# Mutating a helical minibinder against MGME1

The surface our binder covered on its target, the mitochondrial exonuclease MGME1 (UniProt Q9BQP7), was mostly helical. It ran from a helix bearing arginines and exposed nonpolar side chains, across a patch of phenylalanine and proline, to an edge lined with histidine, tyrosine and lysine.

Here is the target: VPQNWFPIFNPERSDKPNASDPSVPLKIPLQRNVIPSVTRVLQQTMTKQQVFLLERWKQRMILELGEDGFKEYTSNVFLQGKRFHEALESILSPQETLKERDENLLKSGYIESVQHILKDVSGVRALESAVQHETLNYIGLLDCVAEYQGKLCVIDWKTSEKPKPFIQSTFDNPLQVVAYMGAMNHDTNYSFQVQCGLIVVAYKDGSPAHPHFMDAELCSQYWTKWLLRLEEYTEKKKNQ

And here is the 86-residue starting design: SPLEELLKEIEDLLKSVEFLLEEAEELYKKGDPWYALFLARMALDFAEEAARLAEETGNPELIRRAKELIERAKELIEEIERALKK

Predicted complex (target, then binder):
């Protein structure tokens, strides 16, 4: 149980978007400062077991691909992920047309993989937008806030080179989503709140993406785990 | 010694698999079967690696523990998959 509990939701905010909201999604710029990012907190508070397993996975990949092959593999994975997020931002932006962007950016298995999910996405409110929790002092960059099947969600897009169960992904994807959610709900740059999360795992071969929906109750449970990780991070920094 | 180092690596791997399975079981119990399945599949993969390494040592206790974790992971995966089909 965290010593410094804080609510994930803000009772002073509406969870229903205003009908007169702007037609352009919010894109709050990320400002560099000394407070930690969500991903840094999670990286710095991995359990010894998680670190061991991640290192084990890396060694198996190096054995299969060689040292240089692994470096090339990881570089390519990061590039493909970056291109995927850029394509999604372009597709979801109301100011752009698909033909006015790089067509090669939009021709990927990952984009094909998410087509059935995108059909259920509407009412895009934020894209690649910074969030800051001013009380708990952490920052993040969320991928998307939009309605999914009628529910307003913080949406996080992940890539996978299926069928492997732990390809380059983190152990803590749900914690990342709820940390962004809690920050957004208490960030003065936003006038509304979000209570649901969605993690979408897209596949390189174009296979149908897997959506992982998290309702408010599940988000609250993961929020408690996030607060413990943030508390652990803060304690480690005090002892440095 | 090289053998002692391998035995320690297998022990650490087995402990990490147990950690993953406990987490997956708790997530399943808390009503997040989708993420629980992800962790359970990861645990199975590492348990199978532990079994291969344990076989190289010939250590019957390590082999037994690795095989038990494989069975535990498989049973959990099957239970979650059945639940997700309903």
């Amino acid at each position: 149980v965290p010593q410094n509990w804080f609510p994930i939701f803000n009772p002073e905010r509406s969870d229903k978007p205003n009908a007169s909201d702007p037609s352009v999604p919010l894109k709050i710029p990320l400002q560099r400062n000394v407070i930690p990012s969500v991903t840094r907190v999670l990286q710095q508070t991995m359990t010894k077991q998680q670190v061991f397993l991640l290192e084990r996975w890396k060694q198996r990949m190096i054995l299969e691909l060689g040292e240089d092959g692994f470096k090339e593999y990881t570089s390519n994975v990061f590039l493909q992920g970056k291109r995927f997020h850029e394509a999604l931002e372009s597709i979801l932006s109301p100011q752009e047309t698909l033909k006015e962007r790089d067509e090669n950016l939009l021709k990927s298995g990952y984009i094909e993989s998410v087509q059935h999910i995108l059909k259920d996405v509407s009412g895009v409110r934020a894209l690649e937008s910074a969030v800051q929790h001013e009380t708990l002092n952490y920052i993040g960059l969320l991928d998307c806030v939009a309605e999914y099947q009628g529910k307003l969600c913080v949406i996080d897009w992940k890539t996978s080179e299926k069928p492997k169960p732990f390809i380059q992904s983190t152990f803590d994807n749900p914690l990342q989503v709820v940390a962004y959610m809690g920050a957004m709900n208490h960030d003065t740059n936003y006038s509304f709140q979000v209570q649901c999360g969605l993690i979408v795992v897209a596949y390189k071969d174009g296979s149908p993406a897997h959506p992982h929906f998290m309702d408010a109750e599940l988000c609250s449970q993961y929020w408690t785990k996030w607060l413990l990780r943030l508390e652990e991070y803060t304690e480690k920094k005090k002892n440095q | 010694s090289p053998l002692e180092e391998l035995l320690k690596e297998i022990e650490d791997l087995l402990k990490s698999v147990e950690f993953l399975l406990e987490e997956a079981e708790e997530l399943y119990k808390k009503g997040d079967p989708w993420y629980a399945l992800f962790l359970a599949r990861m645990a199975l993969d590492f348990a199978e690696e532990a079994a291969r390494l344990a076989e190289e040592t010939g250590n019957p206790e390590l082999i037994r523990r690795a095989k038990e974790l494989i069975e535990r992971a498989k049973e959990l995966i099957e239970e979650i998959e059945r639940a997700l089909k309903k």

A script chose the mutations, applying each set to the running best. Every structure and binding outcome I describe was a computational judgment of a predicted interface, and none was measured.

Step 1. The mutations were L to W at position 20, R to S at position 41 and F to R at position 46. If I had to sum up the prediction, it'd be far worse. The binder could no longer be placed reliably. Its L20 had rested against target L53 and F171, and its F46 against target L53, R56 and F166. Tryptophan may have crowded that patch, or arginine repelled target R56, but neither was tested alone.

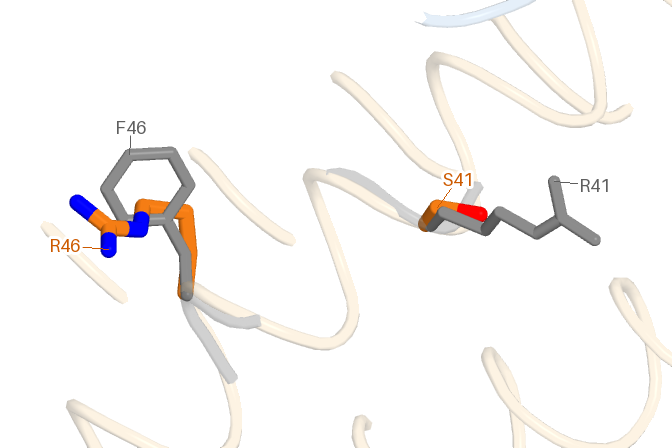
F to R at position 46 and R to S at position 41, with the old binder laid onto the new pose; old side chains are gray, new ones orange and target residues, wherever drawn, blue. Here and below, any dashes link polar atoms that lie close in one sampled model; a bond that most other predictions lack is treated as absent in the text.

Step 2. Next came E to D at position 9, F to W at position 19 and E to K at position 22. This variant's predicted binding outperformed the running best, and all three mutations were kept. On the binder's first helix, D9 preserved the salt bridge to target R56, while K22 made no lasting contact. Binder W19 reached target Q50 as well as Q49, so its broader ring plausibly contributed, though I can't separate the effects.

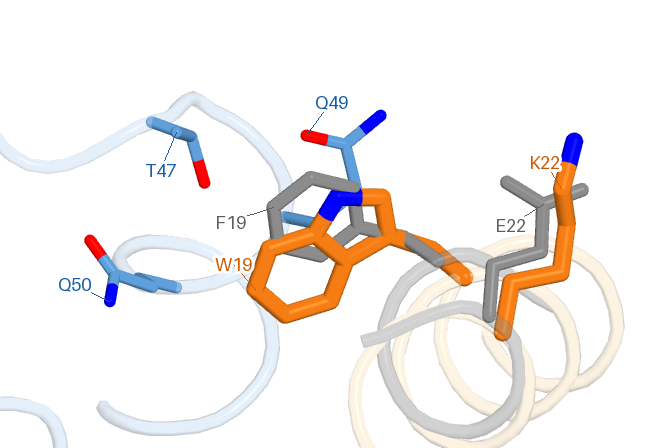
F to W at position 19 and E to K at position 22, with target T47, Q49 and Q50.

Step 3. A variant with D to E at position 9 and E to M at position 23 was built from the running best. It was predicted to be much the weaker binder, with no dependable pose. Binder E9 had already paired with target R56 in the starting design, which cast suspicion on position 23. Yet binder E23 had no consistent contact, so the contacts left this unexplained.

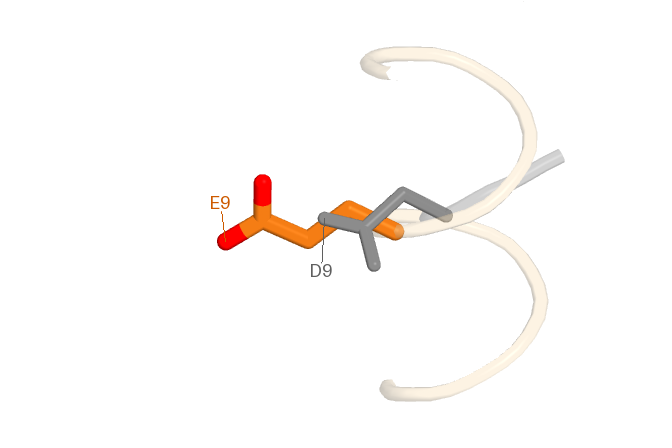
D to E at position 9, with the old binder laid onto the new pose.

Step 4. Changing L to M at position 13 was about neutral for predicted binding, and leucine stayed. Both side chains lay against target F52 and R56, suggesting that either nonpolar shape suited this spot.

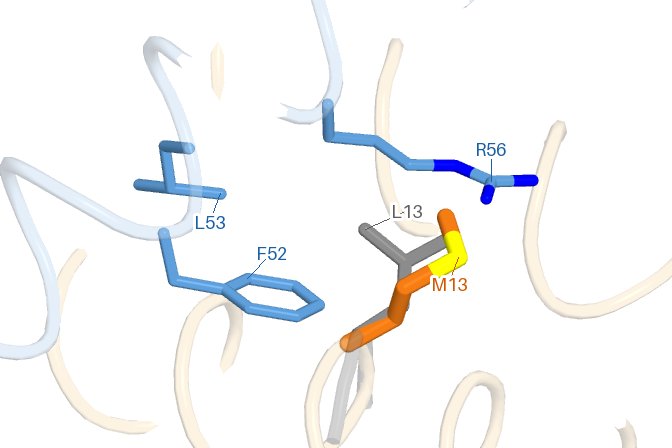
L to M at position 13, with target F52, L53 and R56.

Step 5. If I had to sum up W to Y at position 34 in a word, the prediction would be worse. Both rings, near the start of the binder's second helix, leaned on target H210 and H212, although nearby binder D32 lost its packing against target Y222. This mutation came alone, and my inference is that tryptophan's larger face covered the histidines better.

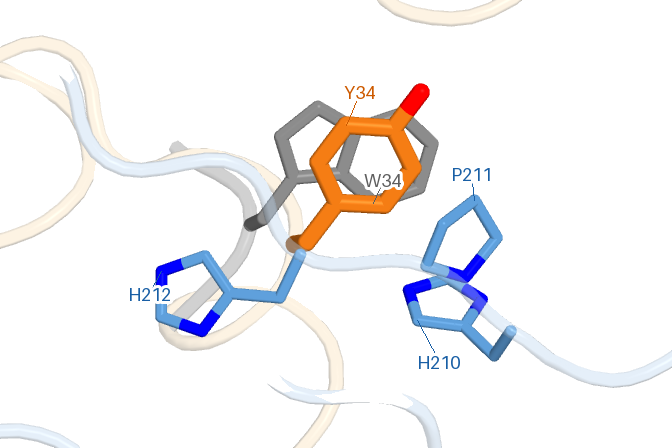
W to Y at position 34, with target H210, P211 and H212.

Step 6. With K to M at position 30, modelled binding far outperformed the running best, and methionine was carried forward. At the end of the binder's first helix, lysine had only grazed target Q221. Methionine settled against target Q221, Y222 and K225, with a backbone hydrogen bond to Q221, and binder E26 gained a salt bridge to target K225. Probably it helped both to remove a positive charge near that lysine and to add nonpolar surface.

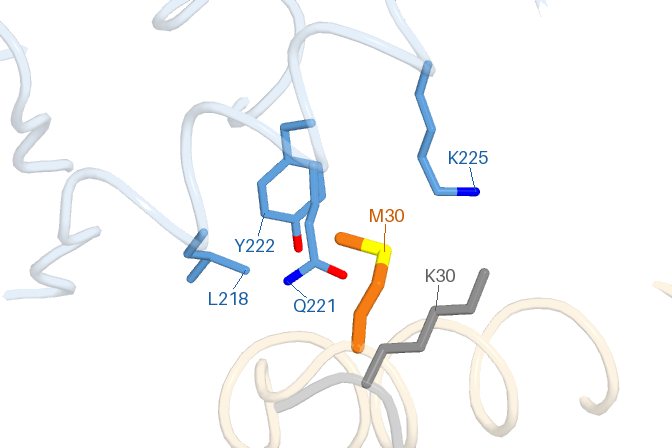
K to M at position 30, with target L218, Q221, Y222 and K225.

Step 7. The next variant carried D to L at position 9 and E to L at position 23. It was computed to be by far the weaker binder, and its placement became uncertain. Losing the salt bridge from binder D9 to target R56 was one possible cause. But, as in step 3, binder E23 had turned nonpolar, hinting at a role its contacts didn't reveal.

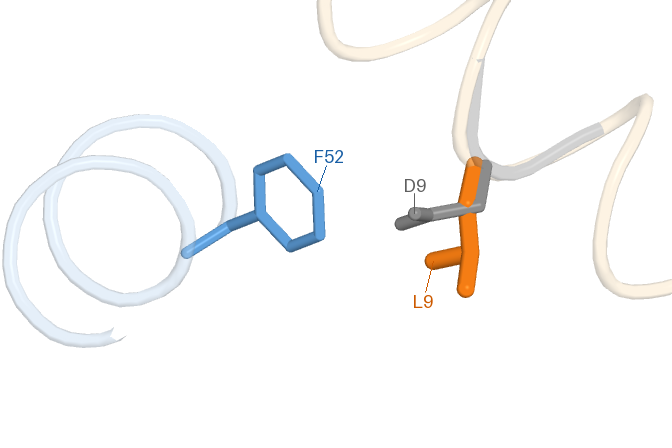
D to L at position 9, with target F52 and the old binder laid onto the new pose.

Step 8. Together, D to E at position 9, M to K at position 30 and R to E at position 41 hurt predicted binding badly. No trustworthy pose emerged. This step removed the methionine that had fitted against target Q221, Y222 and K225. However, earlier designs had docked with binder E9 and K30, so reversing the charge of binder R41 may also have mattered, although it had no regular target partner.

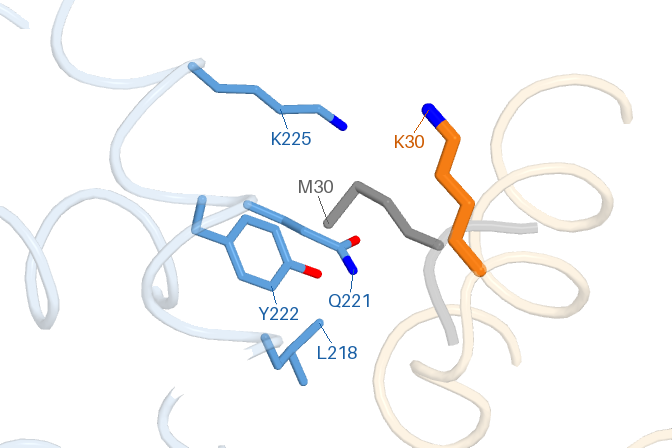
M to K at position 30, with target L218, Q221, Y222 and K225.

Step 9. Here we had L to K at position 3, D to E at position 12, F to W at position 38 and E to D at position 49. In a word, the prediction was neutral, and none was kept. Binder F38 had just brushed target T170, whereas W38 lay against I167, T170 and V201. In the binder, K3 stayed off the interface, E12 still met target F52, and D49 still paired with target R56 and R60. Losses elsewhere, including the salt bridge of binder D9, may have offset the added packing.

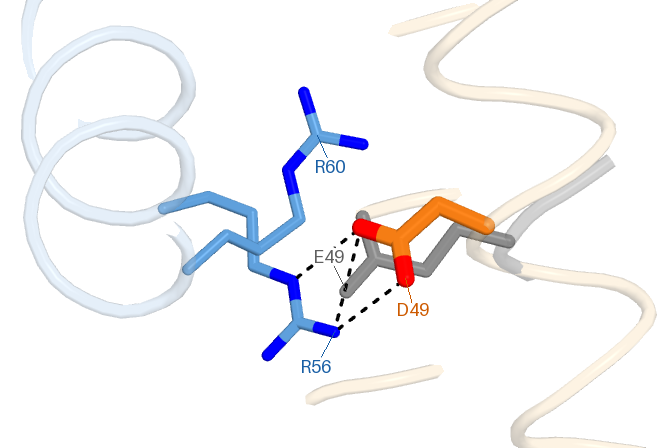
E to D at position 49, with target R56 and R60.

Step 10. This step combined D to L at position 9, D to E at position 12, K to E at position 15 and F to W at position 38. Its predicted binding slightly outperformed the running best, and all four were adopted. Binder L9 traded a salt bridge for packing against target F52 and R56, and binder W38 met target T170 and V201. Binder E12 stayed on target F52, while position 15 lost its faint touch on target Q49. No mutation earned the credit alone, but leucine was evidently tolerated at position 9, pointing to position 23 as the trouble in step 7.

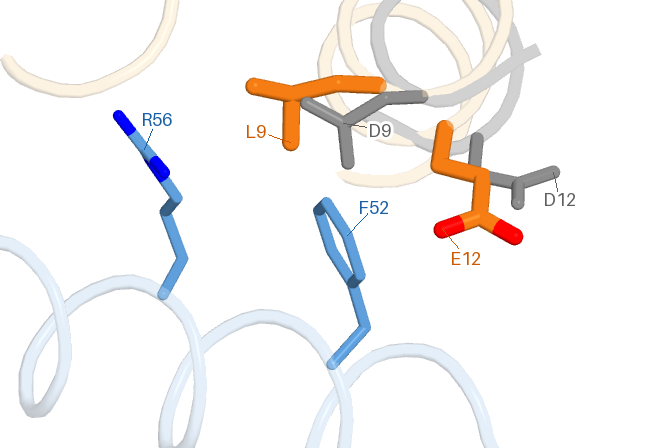
D to L at position 9 and D to E at position 12, with target F52 and R56.

Step 11. The running best then received L to K at position 3, W to Y at position 34 and E to D at position 49. The variant was predicted to bind neither more strongly nor more weakly, and was set aside. Binder Y34 kept the hydrogen bond to target H210 but lost contact with H212. Binder D49 held its salt bridges, and K3 had no partner. The cost of tyrosine in step 5 thus seemed to depend on the surrounding sequence.

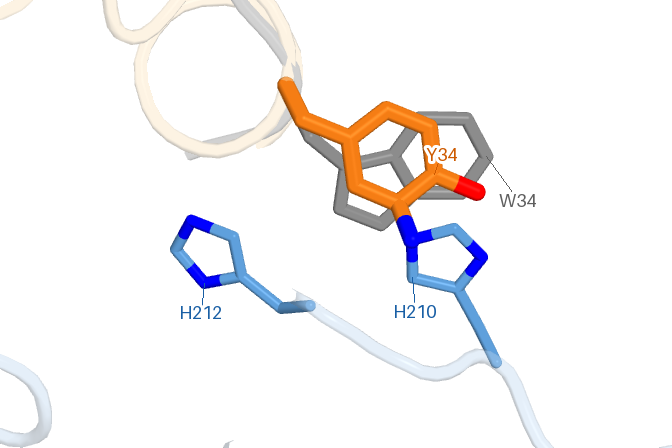
W to Y at position 34, with target H210 and H212.

Step 12. Changing L to K at position 3, Y to F at position 35 and E to D at position 49 was roughly neutral for computed binding, so the running best stood. Without its hydroxyl, binder F35 gave up hydrogen bonds to target N173 and the T170 backbone, and sat against target F171 and P174. The other two mutations behaved as before, so the ring perhaps mattered more than those bonds.

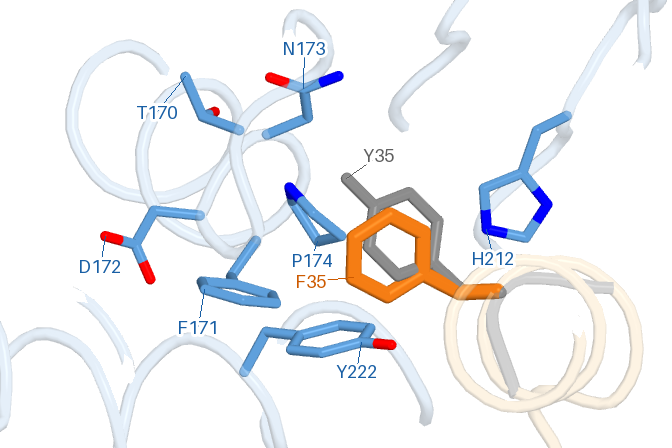
Y to F at position 35, with target residues including T170, F171, N173 and P174.

Step 13. For L to K at position 3, D to N at position 32 and E to D at position 49, I'd sum up the prediction as slightly worse. In the binder's loop, N32 kept the hydrogen bonds to target H212 and Y222 but left L218, and binder M30 lost its bond to target Q221. The other two mutations had appeared in neutral steps, so I suspect the charged aspartate anchored this loop a little better.

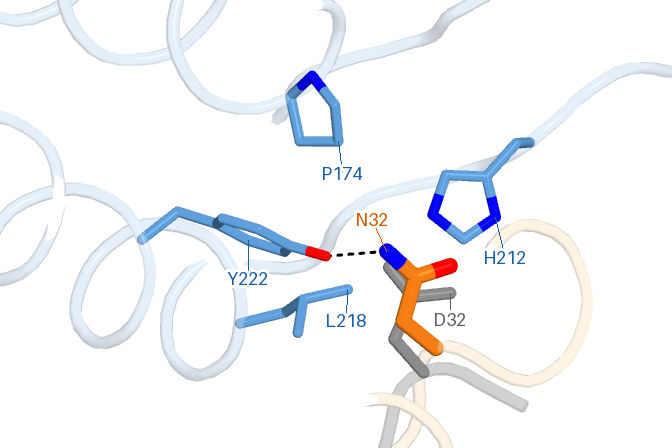
D to N at position 32, with target P174, H212, L218 and Y222.

Step 14. With W to D at position 19 and L to Y at position 27, expected binding paralleled the running best, and neither was kept. Binder D19 replaced packing against target Q49, Q50 and F171 with a hydrogen bond to Q49. Binder Y27 reached target K225 as well as Y222, while binder E26 lost its salt bridge. Gains and losses may have cancelled.

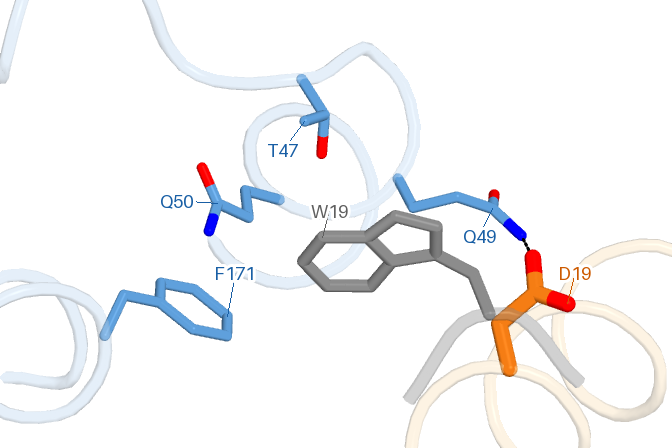
W to D at position 19, with target T47, Q49, Q50 and F171.

The overall best came from step 10, with a confidently modelled interface and far better predicted binding than the start: SPLEELLKLIEELLESVEWLLKEAEELYKMGDPWYALWLARMALDFAEEAARLAEETGNPELIRRAKELIERAKELIEEIERALKK

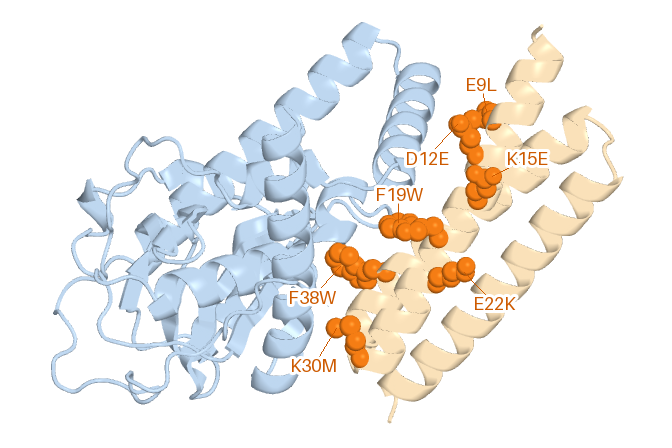
The final complex, with the target pale blue, the binder pale orange and side chains that differ from the start as orange spheres.

So what did this target want? The predictions most clearly favored methionine over lysine at binder position 30, against target Q221, Y222 and K225. Nearby, they leaned toward binder D32 and W34, with aromatic rings at positions 35 and 38. Nonpolar binder residues 9, 13, 20, 42 and 46 covered the surface around target F52, L53 and F171, while binder acids at 45 and 49 met the target's arginines. Binder positions 9 and 19 accepted either nonpolar or acidic side chains in some combinations. The predictions argued against making binder E23 nonpolar, replacing R41, or putting bulk at position 20 and positive charge at 46, although each of those warnings came from mutations made together.